Side-chain substitutions in a minibinder directed at ClpS

The binder covers a patch of β-strands on the ATP-dependent Clp protease adapter protein ClpS from Alphaproteobacteria, together with neighbouring loops and the end of a helix. The strands present aliphatic side chains and threonines, bordered by charged residues and a loop tyrosine.

Target sequence: MASSTPTIEPPVRPRVETRPKTERPKLYKVILLNDDYTPREFVVRVLKAEFRLNADQAQRVMITAHQRGVCVVAVFTKDVAETKATRATDAGKAAGYPLTFTTEPEE

Starting binder, 73 residues: DRREREFEEFVRKRPPEDVKELRPAFRFFKNIGKLRSPSIRAELQRQAIEMAAASPNKAMREFVPLLRRWAAQ

Predicted structure:
Amino acid sequence: MASSTPTIEPPVRPRVETRPKTERPKLYKVILLNDDYTPREFVVRVLKAEFRLNADQAQRVMITAHQRGVCVVAVFTKDVAETKATRATDAGKAAGYPLTFTTEPEE
Amino acid sequence: DRREREFEEFVRKRPPEDVKELRPAFRFFKNIGKLRSPSIRAELQRQAIEMAAASPNKAMREFVPLLRRWAAQ
């Protein structure tokens, strides 16, 4: 069996567009709403676990939400922001707290 | 503002233990109003009203008509 020497063609790694060229990914804010029932330590724990905030970042978010009623926690793509907000809200619900995270377009 | 006055009238003759639950609920409802998205505000207001309606506390259930009026504005 004879194997011909192949023509060397440079490796082509096509760029696969993950989105149509006329669309841009929209980013969404995750927003914490302050409530007067959820313990501050629990809020900090959820912020660290779900949003990868360090202790200082989580405390600043919690304090800002307390002072202003709401605080932006982080920014992600739509599906990620919605998933994280839902998981964080559900963590509060499972513990018996009305802890609420929601999303809005960053625009 | 008007909602603050209406809340204070709503709680005026209630025992302190009821006000202790009602005032946090009122403040949370105000925080929903700070969101920029009308559809998100409406959905969270609906959820807050459902929670108040399901409360074992009669005072919370009596808060529902006032919350609904505010949500309709």
């Amino acid at each position: 069996m004879a194997s011909s020497t192949p023509t060397i063609e440079p490796p082509v790694r096509p760029r696969v567009e993950t989105r149509p060229k006329t669309e841009r990914p929209k980013l969404y804010k995750v927003i914490l709403l302050n409530d007067d029932y959820t313990p501050r330590e629990f809020v900090v724990r959820v912020l660290k676990a779900e949003f990868r905030l360090n202790a200082d970042q989580a405390q600043r978010v919690m304090i800002t939400a307390h002072q202003r009623g709401v605080c932006v926690v982080a920014v992600f793509t739509k599906d990620v922001a919605e998933t994280k907000a839902t998981r964080a809200t559900d963590a509060g619900k499972a513990a018996g707290y009305p802890l609420t995270f929601t999303t809005e377009p960053e625009e | 503002d008007r909602r603050e006055r209406e809340f204070e009238e709503f709680v005026r003759k209630r025992p302190p233990e009821d006000v202790k639950e009602l005032r946090p609920a009122f403040r949370f409802f105000k925080n929903i109003g700070k969101l920029r998205s009308p559809s998100i505000r409406a959905e969270l207001q609906r959820q807050a009203i459902e929670m108040a309606a399901a409360s074992p506390n009669k005072a919370m259930r009596e808060f529902v008509p006032l919350l609904r009026r505010w949500a309709a504005q």

All structures and binding effects described here are predicted by computation, and none has been measured. The binder meets ClpS through helix 2, the following loop and helix 3. Each design is made from, and compared with, the best so far, called the reference, which is initially the starting binder. Residues belong to the binder unless assigned to the target.

1. P24N, K34H and L35R are combined. Pro24 rests on target Asp36 and Tyr37, Lys34 hydrogen-bonds to the backbone of target Arg68, and Leu35 lies among target Ile31, Leu33, Thr102 and Glu104. In the model, this set seems highly unfavorable to binding. No reliable bound arrangement emerges. Placing arginine on a largely nonpolar patch is one plausible cause, although its effect is not isolated.

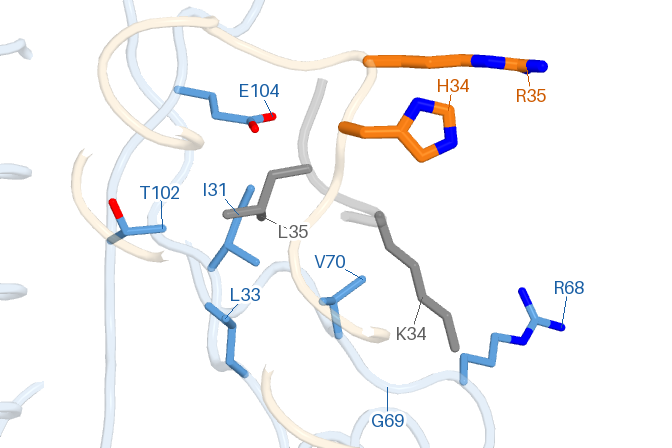
L35R and K34H, overlaid on the reference pose near target Ile31, Leu33, Arg68 and Val70, with old side chains gray, new ones orange and target residues blue. In every panel, a dashed line is a polar contact in that particular model; the text goes by what most predictions agree on, which may be fewer bonds.

2. F28K replaces the ring lying against target Leu33, Asp35 and Thr100, while L35V shortens the leucine on the strands. The predicted direction for binding is steeply downward. Lys28 only grazes the target, and Val35 retains just target Leu33. Ile40 leaves target Thr102, and a new salt bridge from Arg36 to target Glu104 apparently cannot offset the lost packing.

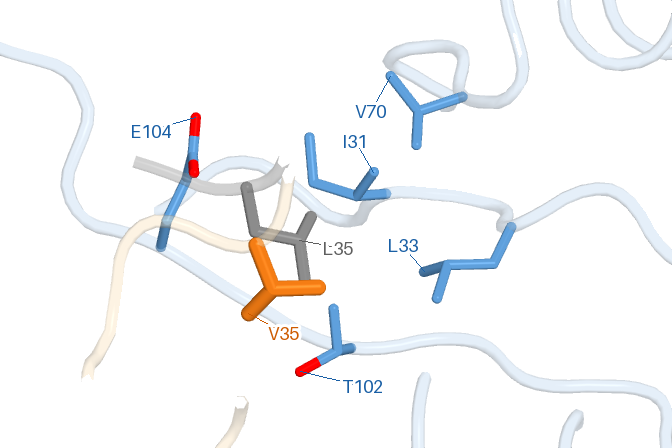
L35V beside target Ile31, Leu33, Thr102 and Glu104.

3. F28H and L35N put polar groups at the two positions that share target Leu33. This variant is predicted to lose much of its affinity. It cannot be placed on ClpS with confidence, perhaps because neither replacement offers enough nonpolar surface to cover the strands.

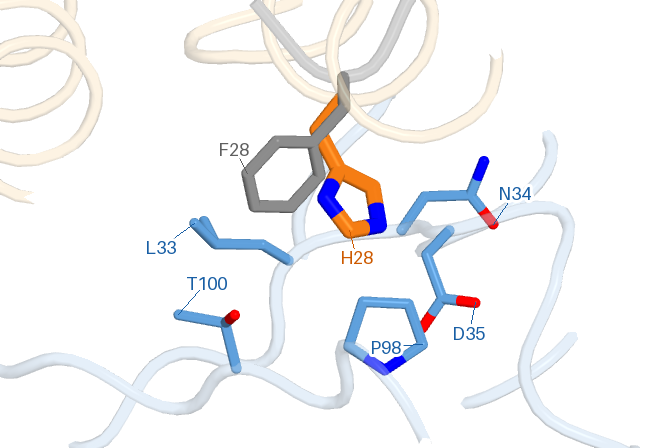
F28H with target Leu33, Asp35 and Thr100.

4. N31Y, K34H and L44N alter residues that respectively bond to the target backbone at Asn34, bond to it at Arg68, and touch target Thr102. Together they strongly disfavor modelled binding. His34 preserves its bond and Asn44 forms one to target Thr102, but Tyr31 merely rests against target Asn34 and Gly69. The missing backbone bond or the added polarity at position 44 may be responsible.

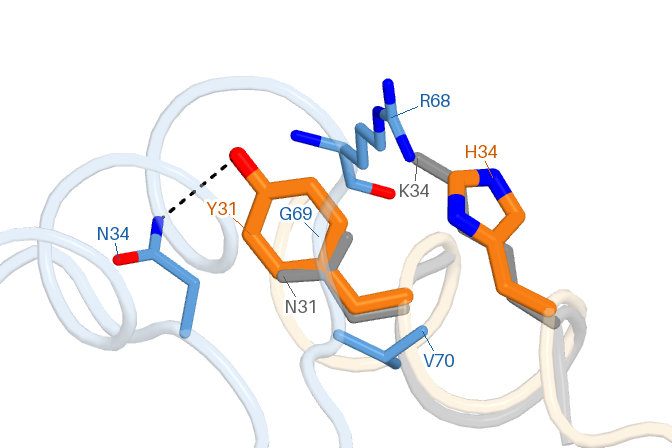
N31Y and K34H near target Asn34, Arg68, Gly69 and Val70.

5. E21Q, A25R and I32V affect Glu21, which has a backbone hydrogen bond with target Tyr37, and two residues that brush target Tyr37 and Leu33, respectively. The substitutions reduce predicted affinity. Gln21 has no persistent contact, Arg25 skims target Asp35 and Pro98, and Val32 remains marginal. A looser hold on the target loop is a possible explanation.

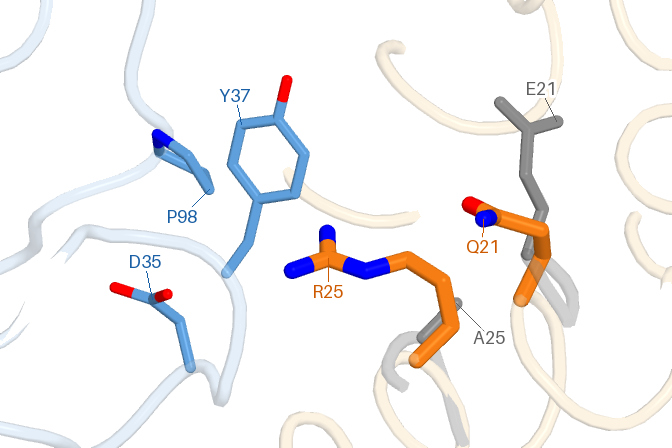
E21Q and A25R with target Asp35, Tyr37 and Pro98.

6. P24L and I40Y enlarge the proline on target Asp36 and Tyr37 and the helix 3 isoleucine on target Thr102. Placed in the reference, the pair appears very unfavorable to computed binding. Leu24 keeps the same partners, whereas Tyr40 lies on target Thr103 instead. Extra bulk at either site may hinder close seating of the helices.

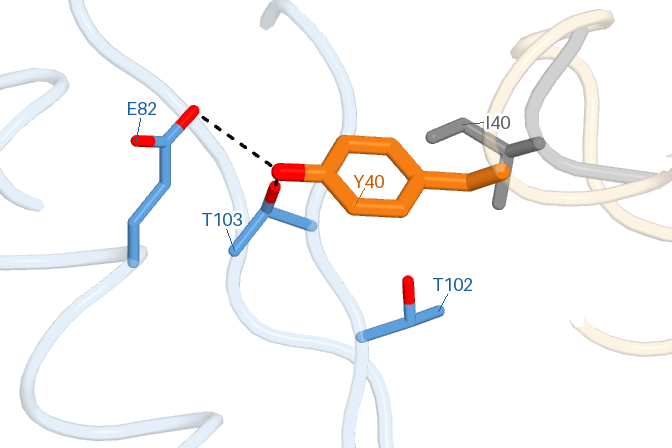
I40Y near target Glu82, Thr102 and Thr103.

7. E21Q, N31T and I32M change the hydrogen-bond partners of target Tyr37 and Asn34 and a residue at the fringe of target Leu33. Predicted binding moves sharply downward. Gln21 and Met32 reproduce the earlier contacts, but Thr31 touches target Leu33 and Gly69 without bonding to the backbone. Threonine may lack the reach of the asparagine amide.

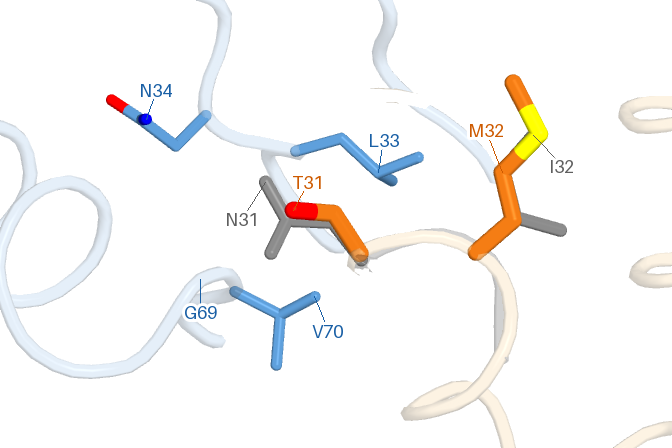
N31T and I32M beside target Leu33, Asn34 and Gly69.

8. F28Y, N31T and L44N modify the ring over target Leu33, the amide bonded to target Asn34 and the leucine on target Thr102. The variant suffers a large loss of computed affinity. Tyr28 and Asn44 hydrogen-bond to target Thr100 and Thr102, respectively, and Ile40 reaches target Glu104, but Thr31 again lacks the backbone bond. The new hydrogen bonds may not repay the cost of removing water from polar groups.

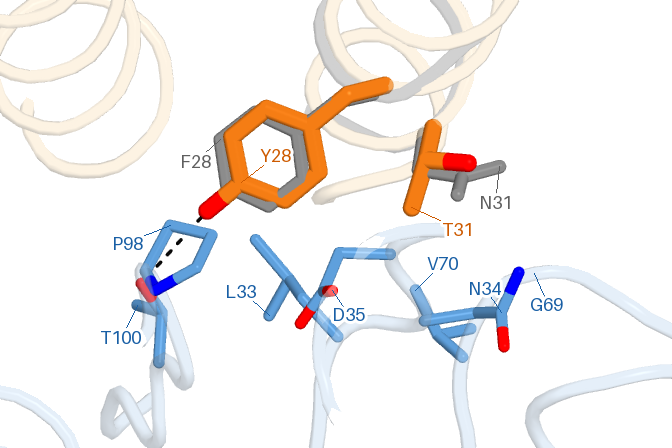
F28Y and N31T with target Leu33, Asn34, Gly69 and Thr100.

9. P56F, in a loop, and E62D, in helix 4, replace residues with no lasting target contact. The pair is predicted to favor binding, and this design becomes the reference. Neither new residue engages ClpS, so the contacts do not explain the gain.

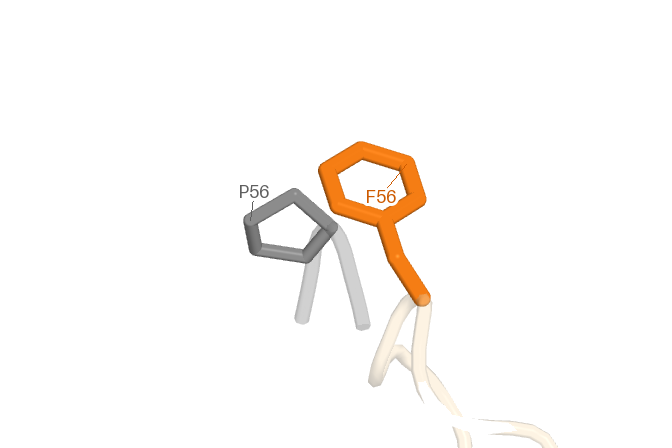
P56F, with no target residue near enough to draw.

10. E21K, F28R and Q47E are introduced. In the new reference Glu21 only brushes target Tyr37, Phe28 covers target Leu33, Asp35 and Thr100, and Gln47 has no stable partner. The substitutions greatly reduce expected affinity. Arg28 touches target Leu33 and bonds to target Thr100, while Lys21 and Ala25 gain backbone bonds with target Tyr37. However, Leu35 loses target Leu33 and Glu104, and Ser37 loses its bond to the latter, suggesting that the binder loop is unseated.

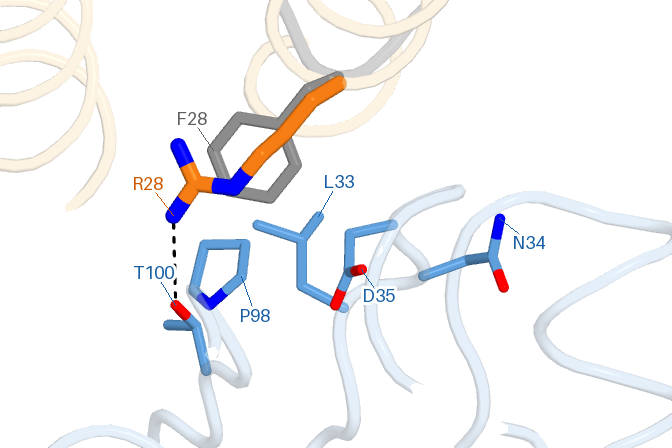
F28R against target Leu33, Asp35 and Thr100.

11. E21L, I32V and I40V vary two light contacts, with target Tyr37 and Leu33, and the packing on target Thr102. The combination seems unfavorable to predicted binding. Leu21 makes a backbone bond with target Tyr37, Val32 settles on target Leu33, and Val40 keeps its partner. Only the packing of Ser37 on target Glu104 is lost, which leaves the cause unclear.

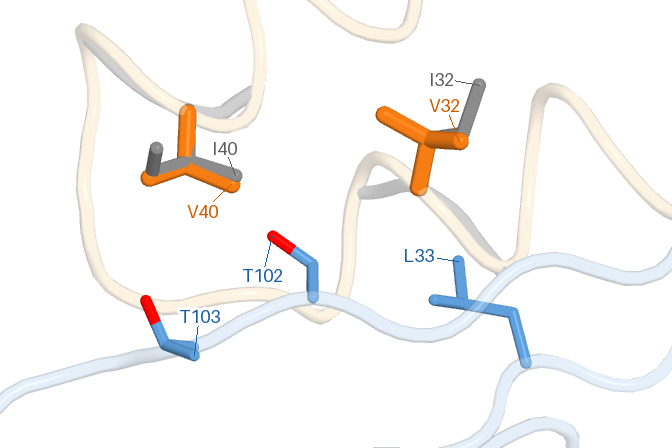
I40V and I32V near target Leu33, Thr102 and Thr103.

12. R27K, N31H and K34Y exchange the helix 2 residues that form a salt bridge with target Asp36 and bonds to the target backbone at Asn34 and Arg68. The computed effect on binding is strongly downward. No dependable complex is obtained, possibly because these polar contacts require particular side-chain lengths and geometries.

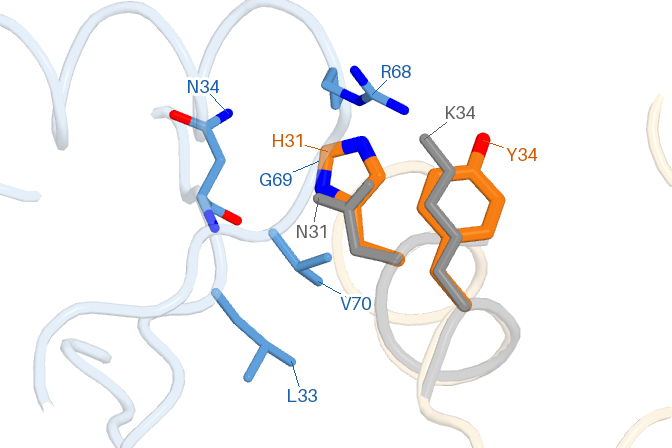
N31H and K34Y with target Asn34, Arg68, Gly69 and Val70.

13. P24A, I40A and F56S change the proline on target Asp36 and Tyr37, the isoleucine on target Thr102 and a loop residue outside the interface. The variant gains predicted affinity and becomes the reference, retaining E62D. Ala24 keeps both partners, Ala40 only skims target Thr102 and Thr103, and Leu44 now reaches target Leu33. Smaller side chains may let the helices settle closer, although no single substitution can be credited.

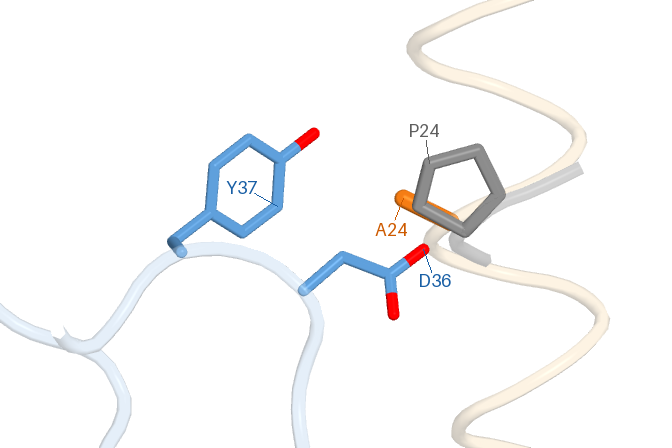
P24A beside target Asp36 and Tyr37.

14. E9R and R69K, both outside the interface, accompany R36S. Arg36 has a backbone hydrogen bond with target Glu104 and lies near the like charge of target Lys29. The set has an essentially neutral influence on modelled binding and is not retained. Ser36 keeps the bond, which suggests that it does not depend on arginine, and removing the charge brings no evident benefit.

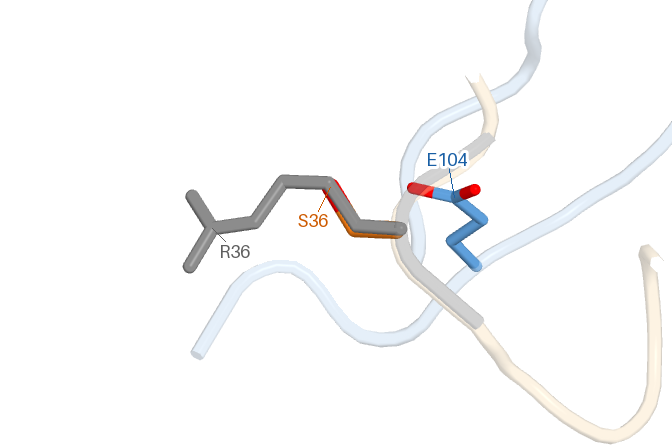
R36S with target Glu104.

15. A24N, F28Q and I32W replace the alanine against target Asp36 and Tyr37, the ring on target Leu33 and the isoleucine that grazes that same leucine. The substitutions severely reduce predicted affinity. The binder finds no well-defined position, and both loss of the Phe28 ring and crowding by the larger residues are plausible causes.

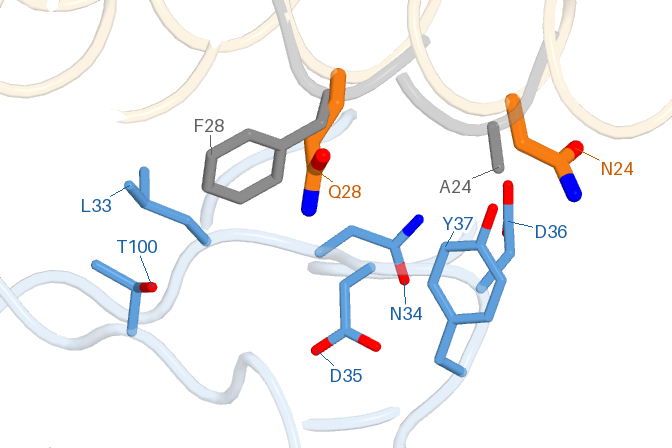
F28Q and A24N near target Leu33, Asp35, Asp36 and Tyr37.

16. E21Q and A24Q alter two neighbours of target Tyr37, and L35F changes the leucine among target Ile31, Leu33, Thr102 and Glu104. They appear highly unfavorable to computed binding. The bound arrangement is uncertain. Phenylalanine, although nonpolar, may fit the leucine site poorly, or glutamine may be too large at position 24.

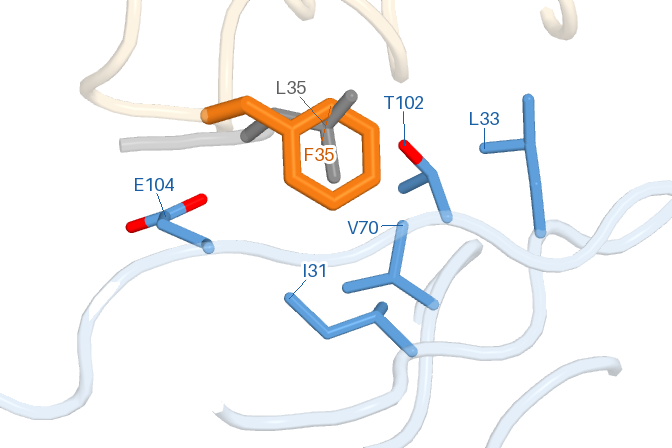
L35F among target Ile31, Leu33, Thr102 and Glu104.

17. E9R in helix 1 and E17D in helix 2 change glutamates that make no sustained contact with ClpS. Predicted binding shows no clear movement in either direction, and the reference stands. The new residues also stay clear of the target, which probably explains why even a charge reversal is tolerated.

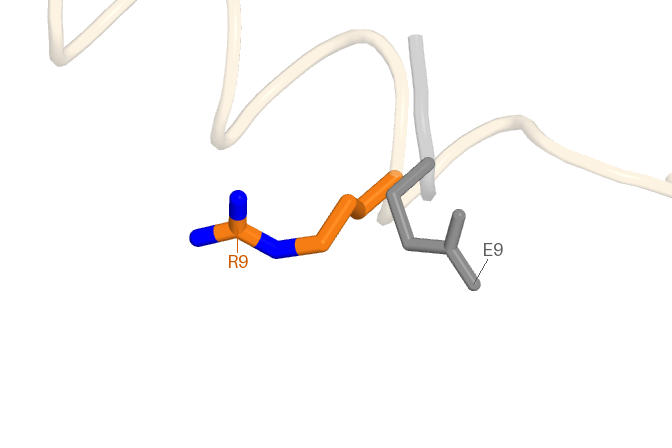
E9R, with no target residue within drawing distance.

18. E21P and R36S replace the glutamate brushing target Tyr37 and the arginine near target Lys29 and Glu104. The variant is expected to keep roughly the same affinity and is not adopted. Pro21 remains a light contact and Ser36 preserves the backbone bond, implying that neither original side chain contributes much here.

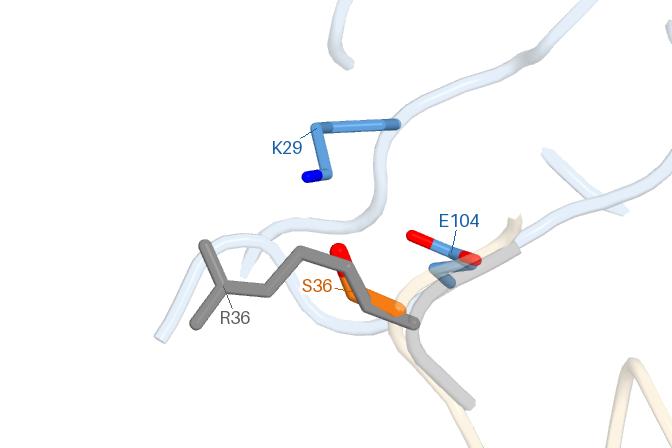
R36S near target Lys29 and Glu104.

19. R27A, I32V and S37N affect the salt bridge to target Asp36, a faint contact with target Leu33, and the serine that rests on target Glu104 and shares a backbone bond with it. These substitutions strongly disfavor predicted binding. Ala27 loses contact, Val32 meets target Leu33, and Asn37 bonds instead to the backbone of target Thr103. Leu35 also loses target Glu104, and Leu44 loses target Leu33. The missing salt bridge, a shifted loop or both could be responsible.

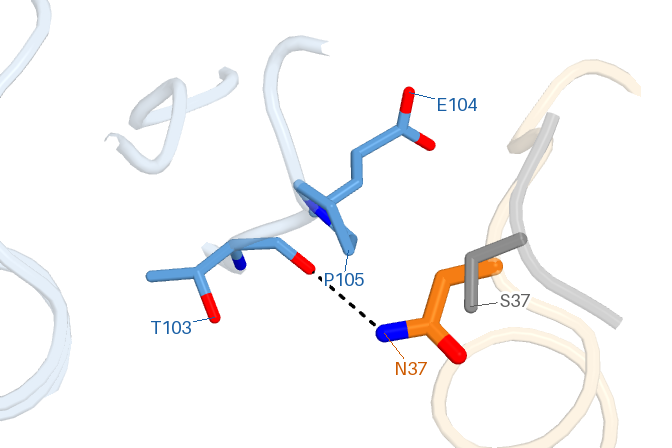
S37N with target Thr103, Glu104 and Pro105.

Design 13 is the best overall. It carries P24A, I40A, P56S (by way of phenylalanine) and E62D, has a confidently modelled interface, and is predicted to bind far better than the starting binder.

Final sequence: DRREREFEEFVRKRPPEDVKELRAAFRFFKNIGKLRSPSARAELQRQAIEMAAASSNKAMRDFVPLLRRWAAQ

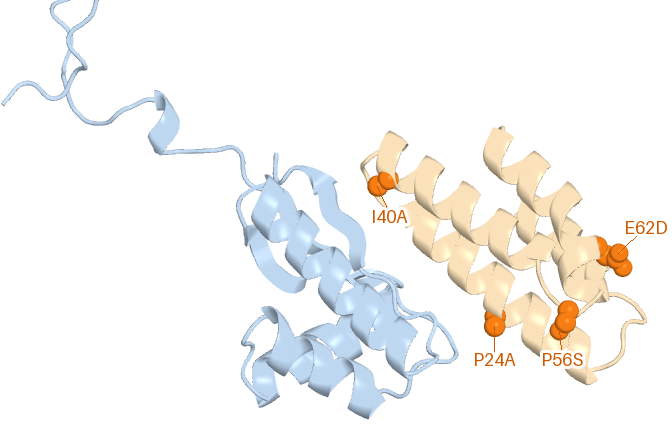
The final complex, with ClpS pale blue, the binder pale orange and side chains that differ from the start shown as orange spheres.

The predictions favor a nonpolar centre in which Phe28, Leu35 and Leu44 surround target Leu33 and cover the adjoining strands. Around it they favor Arg27 for the salt bridge to target Asp36, Asn31 and Lys34 for hydrogen bonds to the target backbone at Asn34 and Arg68, and Ser37 against target Glu104. Alanine suits positions 24 and 40, position 36 keeps its backbone bond as either arginine or serine, and position 21 tolerates proline. Because every design combines substitutions, these individual preferences are inferences.

The predictions argue against polar or charged replacements in the centre, even those that add hydrogen bonds. They also argue against larger side chains at positions 24 and 40, and against changes that give up the salt bridge of Arg27 or the hydrogen bonds of Asn31 and Ser37.